Engineer: The target is a type II toxin-antitoxin system PemK/MazF family toxin from Faecalibaculum rodentium: MEDKEIKRGDVFWVDVPAFTRHVAQKIRPCVVISNDRVNKTDNNIMVVPLTHSIKRLDLACNVMVDSLHSVAKCNTVMTVGRELILSKYSEVTQWELQHISAAVATHICG

The starting minibinder is: SQLDLFMAEVRAVTTKKQLKKFFKKLRAYTKKNFDTEDPEVKELLYMLNVMIPHVGDDLDDDDFQTYKDLGLHIAEILKEIANQ

Backbone model:
């Protein structure tokens, strides 16, 4: 029906469901990190949330997204259904996307 | 326009009480002035309905700024819809 065009590097508002009684459902800005072949065909989209907290920029998993005054938390990879991806907010730069991708890979593999 | 005033208001918000009041006003304005059967408007109203209960509880400074950003985003989209 109203299929959103979801591209790697896009920043969307994402409806992040409550995982426990103490973590409420939240709408958060997230960077799409899954590749575009997957984004075109799969109901499951991989994203990384953004936060305004700059307290732990010393951690390699925290990558600055300057244009949004935000930090991508690359240790917090989430898979969300396409229906939870709401409104497009922005895009990261190609440089930021490369750093986010590398930080995720490093956090997984070392 | 009224949406320009909403955007100025959310930029000036400094307290959780002000932010919750802002979102309630924006929701009421949207229901009154936009087609609630429009899928894009429905999505914006969904976002407002999810956010309003969260403002004022354990909302830390990072979440407070995120919600201001979202409020501004919603008002901007409504302005784009109104100008079509």
């Amino acid at each position: 029906m109203e299929d959103k065009e979801i591209k790697r590097g896009d920043v969307f508002w994402v409806d992040v469901p409550a995982f426990t009684r103490h973590v409420a459902q939240k709408i958060r800005p997230c960077v799409v990190i899954s590749n575009d072949r997957v984004n075109k065909t799969d109901n499951n989209i991989m994203v990384v949330p953004l936060t305004h907290s700059i307290k732990r920029l010393d951690l390699a998993c925290n990558v600055m997204v300057d244009s949004l005054h935000s930090v991508a938390k690359c240790n917090t990879v989430m898979t969300v259904g396409r229906e939870l991806i709401l409104s497009k907010y922005s895009e990261v730069t190609q440089w930021e996307l490369q750093h986010i991708s590398a930080a995720v890979a490093t956090h997984i593999c070392g | 326009s009224q949406l320009d005033l909403f955007m100025a208001e959310v930029r000036a918000v400094t307290t959780k009480k002000q932010l919750k009041k802002f979102f309630k006003k924006l929701r009421a304005y949207t229901k009154k002035n936009f087609d609630t059967e429009d899928p894009e408007v429905k999505e914006l109203l969904y976002m407002l309905n999810v956010m309003i209960p969260h403002v004022g509880d354990d909302l830390d400074d990072d979440d407070f700024q995120t919600y201001k950003d979202l409020g501004l985003h919603i008002a901007e989209i409504l302005k784009e819809i109104a100008n079509q």

Analyst: All structures and binding effects here come from computation rather than measurement.

Engineer: Take binder glutamate 43 to serine, valine 50 to alanine, histidine 54 to phenylalanine and aspartate 63 to proline. Does this design lose affinity?

Analyst: Yes, predicted affinity falls. Ser43 gives up a salt bridge to target Lys4, Pro63 loses those to target Lys26 and Arg28, and Phe54 lacks the hydrogen bond to target Gln25's backbone. These polar losses may all contribute.

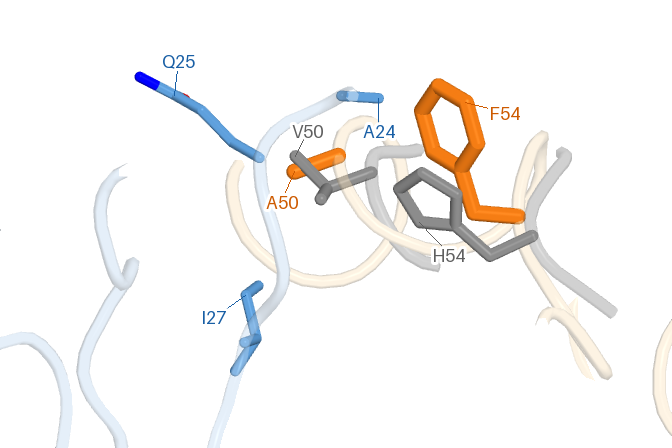
Histidine 54 to phenylalanine and valine 50 to alanine, with old side chains gray, new ones orange, and target Ala24, Gln25 and Ile27 blue. In every panel, a dashed line is a polar contact in that particular model; some don't hold up in repeat predictions, and the text doesn't count them.

Engineer: Would histidine 54 to asparagine with glutamine 65 to isoleucine be preferred over the parent sequence?

Analyst: No, neither is predicted to bind better. Asn54 keeps the backbone hydrogen bond to target Gln25, and Ile65 rests against target His52 as glutamine does, so both seem to fill the existing roles.

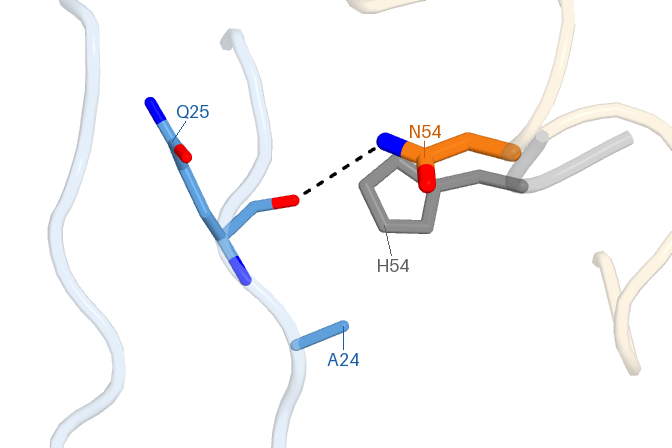
Histidine 54 to asparagine, beside target Ala24 and Gln25.

Engineer: Would ordering methionine 47 to isoleucine, valine 50 to serine, histidine 54 to threonine and histidine 73 to valine give me a better binder?

Analyst: No, a far worse one is predicted, with no reliable placement on the target. The original residues cover target Trp13, Ile27, Leu86 and Tyr89, so disrupted hydrophobic packing is a plausible cause.

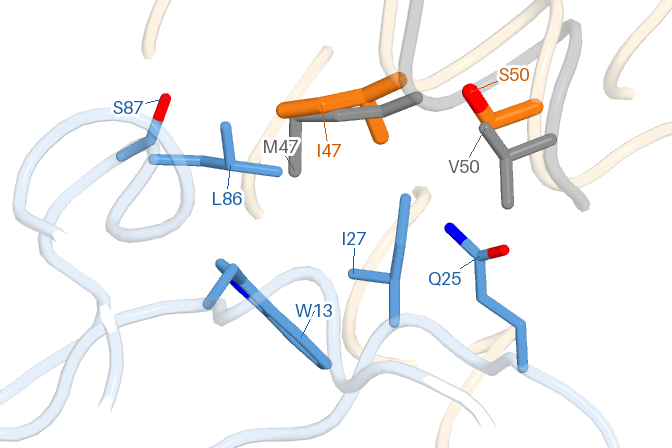
Methionine 47 to isoleucine and valine 50 to serine, near target Trp13, Ile27 and Leu86.

Engineer: With glutamate 43 to isoleucine and threonine 66 to phenylalanine, is affinity lost?

Analyst: No, modelled affinity is preserved. Phe66 extends its packing to target Leu50, Thr51 and His52, while Ile43 trades the salt bridge to target Lys4 for contact with target Met1. Gains and losses may cancel.

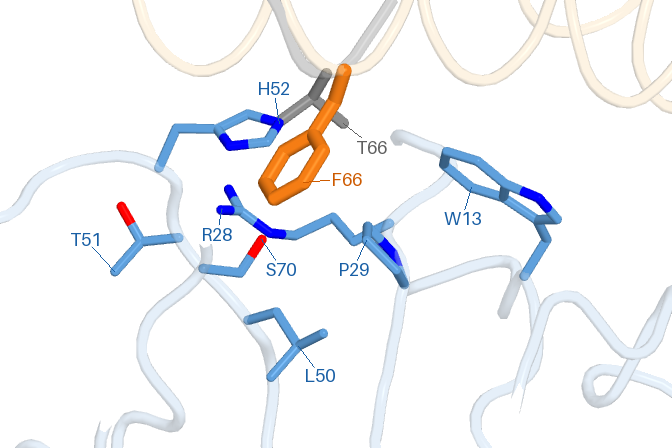
Threonine 66 to phenylalanine, among target Trp13, Pro29, Leu50, Thr51 and His52.

Engineer: Would glutamate 43 to phenylalanine plus aspartate 62 to tyrosine be preferred?

Analyst: No, the parent sequence is predicted to bind better. Tyr62 leaves target Ser53 for target Lys26, Ile27 and Arg28, and binder Asp63 loses its salt bridge to that lysine. The bulky ring may disturb this charged patch, though Phe43 also sacrifices a salt bridge.

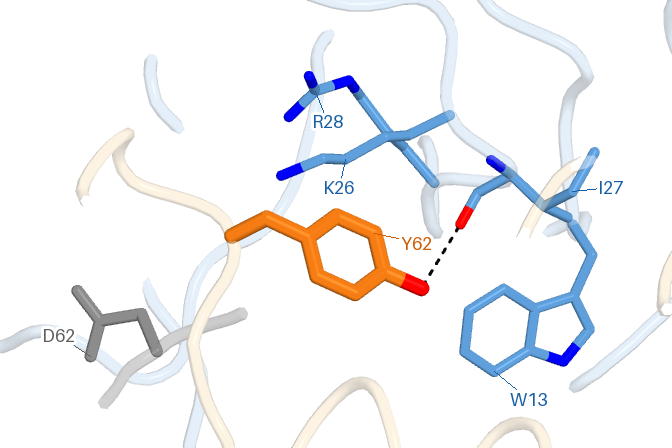
Aspartate 62 to tyrosine near target Lys26, Ile27 and Arg28, with the old binder overlaid on the new pose.

Engineer: Suppose I order valine 50 to isoleucine, aspartate 62 to asparagine, glutamine 65 to asparagine and leucine 70 to isoleucine. Is that a better binder?

Analyst: No, it is computed to be far worse. The shorter Asn65 only grazes target His52, and Asn62 removes a negative charge near target Arg28. Much of the packing survives, so the contacts don't explain so large a drop.

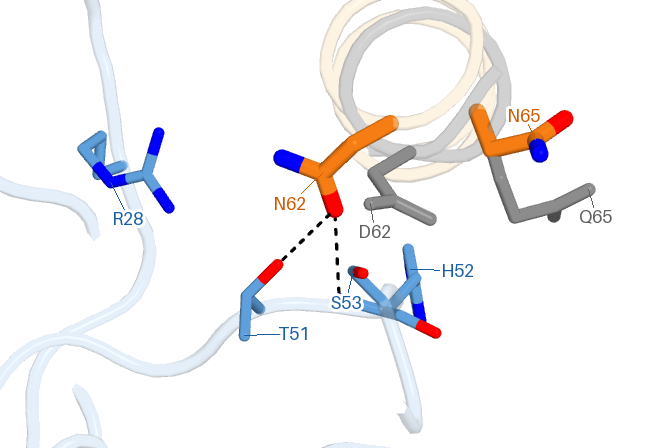
Aspartate 62 to asparagine and glutamine 65 to asparagine, beside target Arg28, Thr51 and His52.

Engineer: Does aspartate 35 to proline with valine 50 to isoleucine cost affinity?

Analyst: No, predicted affinity holds. Pro35 sits in a binder loop without lasting target contact, and Ile50 lies against target Gln25 and Ile27 just as valine does.

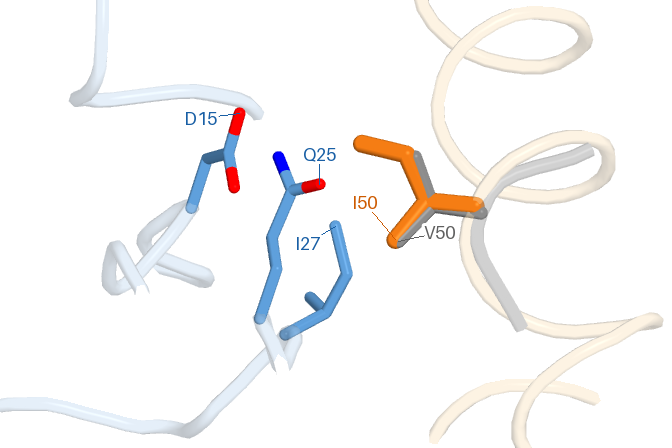
Valine 50 to isoleucine, near target Asp15, Gln25 and Ile27.

Engineer: Would glutamate 43 to glycine with histidine 73 to aspartate beat the parent sequence?

Analyst: No, they are expected to bind similarly. Gly43 lets go of the target, suggesting the glutamate's salt bridge is dispensable. Asp73 stays against target Tyr89 and hydrogen bonds to target Trp13 instead of Ser87.

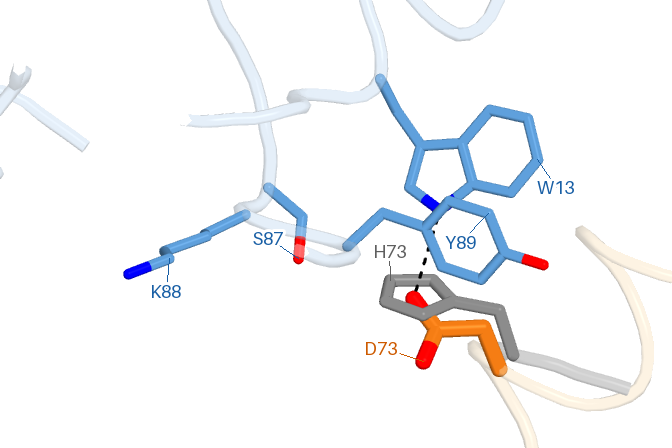
Histidine 73 to aspartate, beside target Trp13, Ser87 and Tyr89.

Engineer: Would ordering glutamate 43 to tryptophan, tyrosine 46 to phenylalanine, aspartate 62 to glutamine and glutamine 65 to phenylalanine improve my binder?

Analyst: No, predicted binding is far worse, and no dependable complex emerges. Phe46 lacks the hydroxyl for tyrosine's hydrogen bonds to target Asp15 and Gln25, but added bulk elsewhere could matter as much.

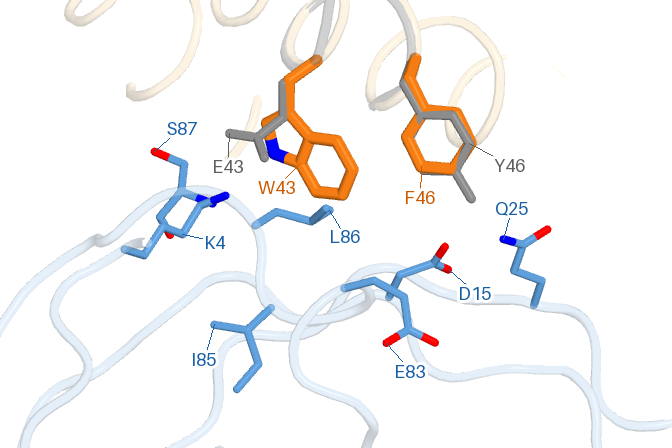
Glutamate 43 to tryptophan and tyrosine 46 to phenylalanine, overlaid on the earlier pose near target Lys4, Asp15, Gln25 and Leu86.

Engineer: Consider methionine 51 to isoleucine, histidine 54 to methionine, tyrosine 67 to glutamine and leucine 70 to tyrosine. Does affinity drop?

Analyst: No, computed affinity is about the same. Ile51 largely withdraws from target Ile27, but Met54 reaches it, perhaps compensating. Tyr70 retains leucine's packing against target Trp13 and Ile27.

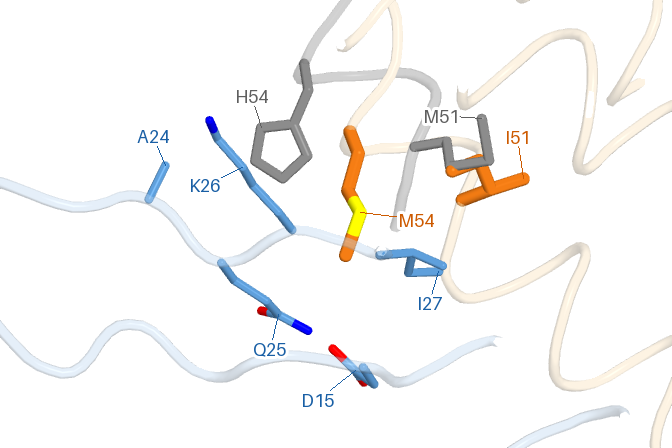
Histidine 54 to methionine and methionine 51 to isoleucine, near target Gln25 and Ile27.

Engineer: Would aspartate 62 to leucine, glutamine 65 to histidine, histidine 73 to threonine and isoleucine 77 to glutamine be preferred?

Analyst: No, the predictions favor the parent sequence. Leu62 loses the hydrogen bond to target Ser53, His65 leaves target His52, and binder Asp63 no longer pairs with target Arg28. Thr73 also drops the bond to target Ser87, so the cost may be shared.

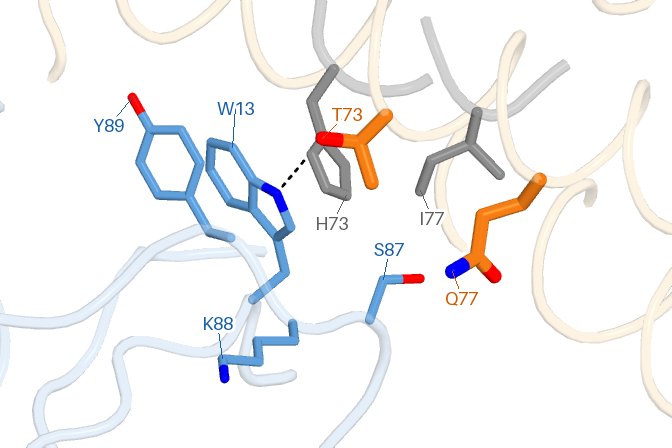
Histidine 73 to threonine and isoleucine 77 to glutamine, beside target Trp13, Ser87 and Tyr89.

Engineer: If I order valine 50 to serine with tyrosine 67 to glutamate, do I get a better binder?

Analyst: No, an equivalent one is predicted. Ser50 only brushes target Gln25 and Ile27, and binder Tyr46 and His54 lose their hydrogen bonds to that glutamine. A new salt bridge from Glu67 to target Lys26 may offset this.

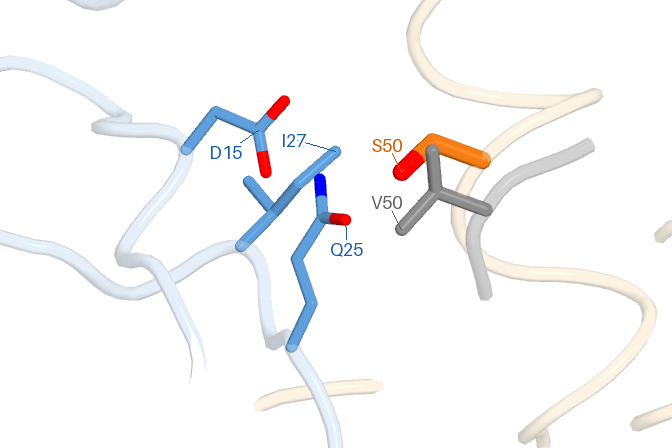
Valine 50 to serine, near target Asp15, Gln25 and Ile27.

Engineer: Does the design with valine 50 to glycine and aspartate 69 to lysine lose affinity?

Analyst: Yes, predicted affinity falls sharply, and the bound arrangement is uncertain. Glycine removes a packing side chain and can destabilize a helix. Lysine reverses the charge where aspartate touches target Trp13 and hydrogen bonds to target His52. Either could be responsible.

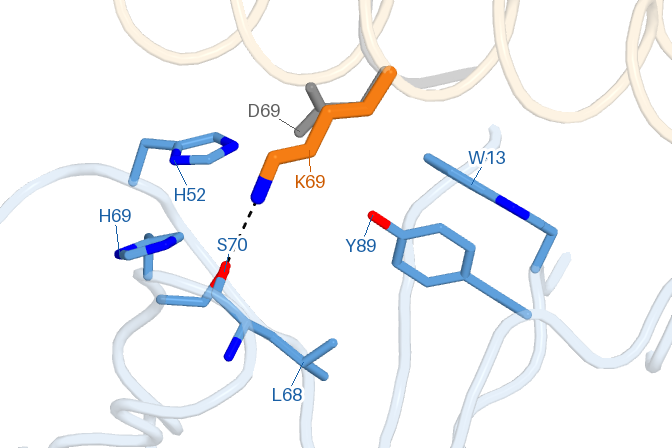
Aspartate 69 to lysine, among target Trp13, His52 and Tyr89.

Engineer: Would glutamate 43 to alanine with histidine 54 to glutamine be preferred over the parent sequence?

Analyst: Yes, it is predicted to bind better and becomes the parent sequence. Gln54 keeps the backbone hydrogen bond to target Gln25. Ala43 forgoes the salt bridge to target Lys4, while binder Tyr46 gains contact with target Leu86. That contact also appears in unimproved designs, so it cannot explain the gain alone. Both new residues suit a helix, which may help.

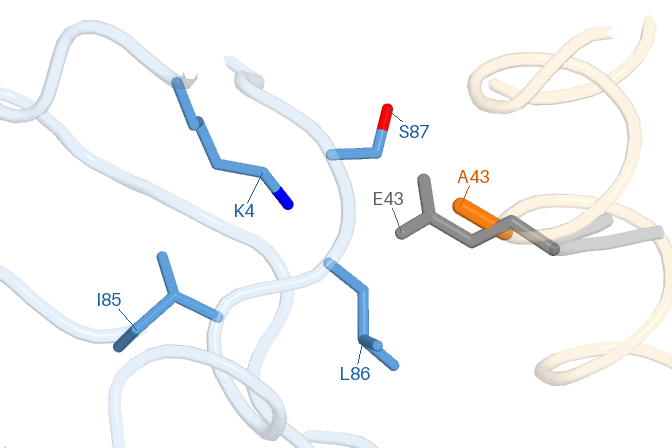
Glutamate 43 to alanine, beside target Lys4 and Leu86.

Engineer: On that background, would ordering aspartate 63 to tryptophan and histidine 73 to tyrosine give me a better binder?

Analyst: No, a far worse one is expected. Trp63 still touches target Lys26 and Arg28 but cannot form aspartate's salt bridges. Tyr73 adds a backbone hydrogen bond to target Lys88, while binder Asp69 leaves target Trp13. Lost charge pairing is a likely cause, though it isn't tested alone.

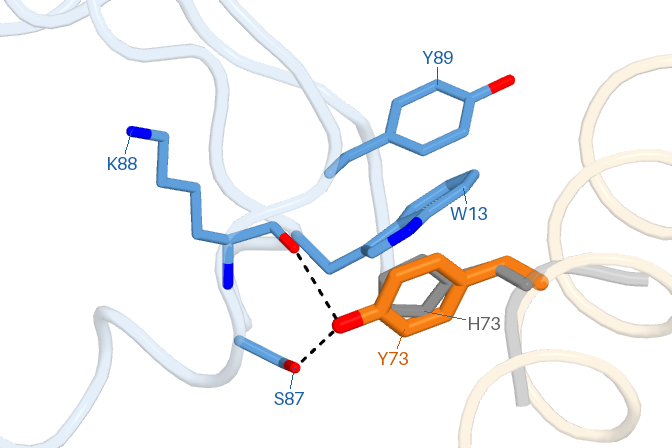
Histidine 73 to tyrosine, among target Trp13, Ser87, Lys88 and Tyr89.

Engineer: Take valine 50 to isoleucine, glutamine 65 to isoleucine, leucine 70 to alanine and glutamate 80 to lysine. Is affinity lost?

Analyst: No, predicted affinity rises, and this becomes the parent sequence. Ile50 reaches target Gln25 as well as Ile27, Ile65 stays on target His52, and Lys80 makes no lasting contact. Ala70 keeps target Trp13 but releases Ile27, whose backbone now hydrogen bonds to binder Tyr67. The smaller alanine may let its neighbors settle closer, but no mutation earns sole credit.

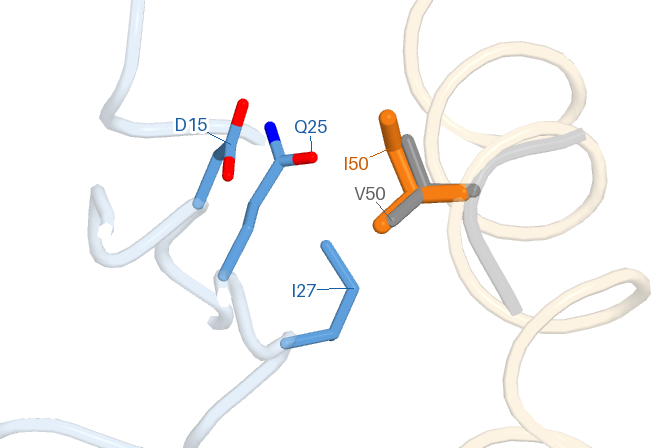
Valine 50 to isoleucine, beside target Asp15, Gln25 and Ile27.

Engineer: Would isoleucine 50 to serine with aspartate 62 to tryptophan be preferred over this parent sequence?

Analyst: No, modelled binding is similar. Ser50 hydrogen bonds to target Gln25 and still touches Ile27. Trp62 exchanges hydrogen bonds to target Thr51 and His52 for packing along His52 and Ser53, apparently an even trade.

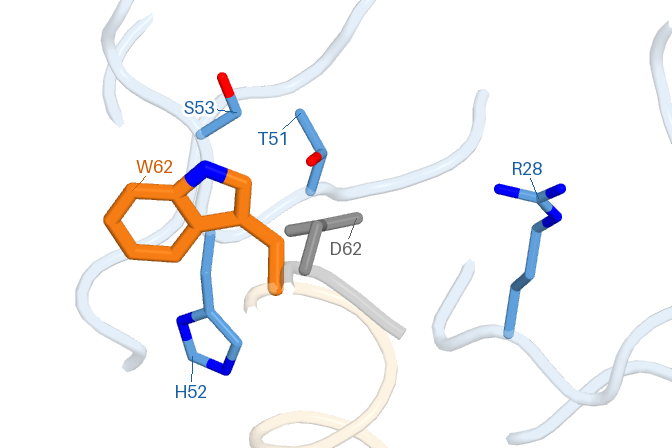
Aspartate 62 to tryptophan, near target Thr51, His52 and Ser53.

Engineer: Would ordering alanine 43 to lysine with aspartate 62 to glutamate get me a better binder?

Analyst: No, the prediction is an equivalent binder. Glu62 keeps aspartate's hydrogen bonds and adds a salt bridge to target Arg28. Lys43 brings a positive charge close to target Lys4, which may cancel any benefit.

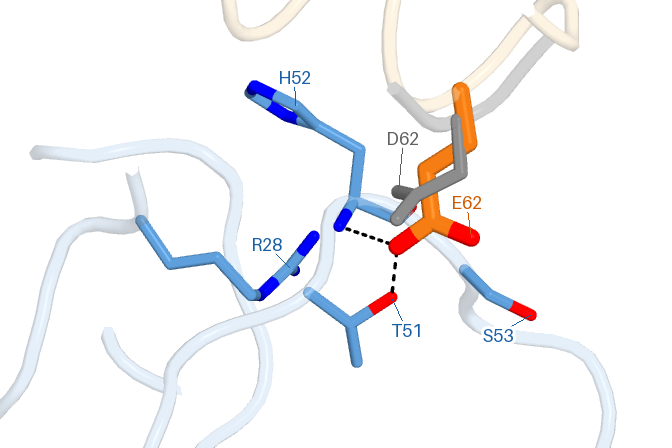
Aspartate 62 to glutamate, beside target Arg28, Thr51 and His52.

Engineer: Which design is best overall?

Analyst: The one carrying glutamate 43 to alanine, valine 50 to isoleucine, histidine 54 to glutamine, glutamine 65 to isoleucine, leucine 70 to alanine and glutamate 80 to lysine. It is predicted to bind far better than the start, with a confidently modelled interface: SQLDLFMAEVRAVTTKKQLKKFFKKLRAYTKKNFDTEDPEVKALLYMLNIMIPQVGDDLDDDDFITYKDAGLHIAEILKKIANQ

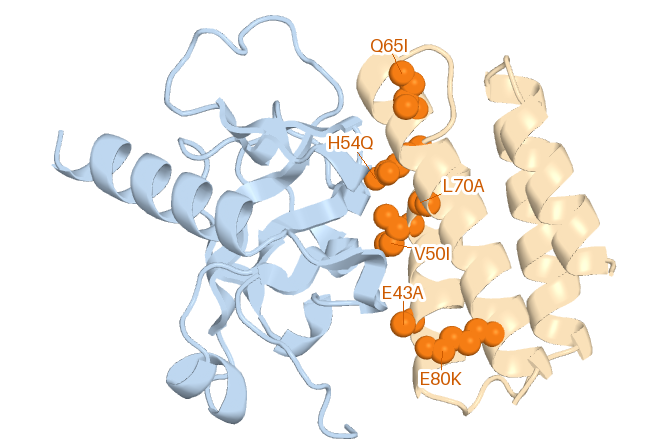
The final complex, with the target pale blue, the binder pale orange and side chains that differ from the start as orange spheres.

Engineer: What does this target want from a binder?

Analyst: The predictions favor two helices covering the hydrophobic strand residues Trp13, Ile27 and Leu86 of the target. Binder Met47, Ile50, Met51 and Thr66 supply much of that packing, small alanines suffice at 43 and 70, and Ile65 rests on target His52.

Around that core, they favor polar partners: binder Tyr46 for target Asp15, Gln54 for target Gln25's backbone, Tyr67 for target Ile27's backbone, Asp69 for target His52 and His73 for target Ser87. Binder position 63 appears to need its negative charge facing target Lys26 and Arg28, while 43 and 62 accept varied side chains in some combinations.

They disfavor designs that remove binder Asp63, pair glycine at 50 with lysine at 69, or replace Met47 and His73 together. Every design combines mutations, so these preferences for individual positions remain inferences.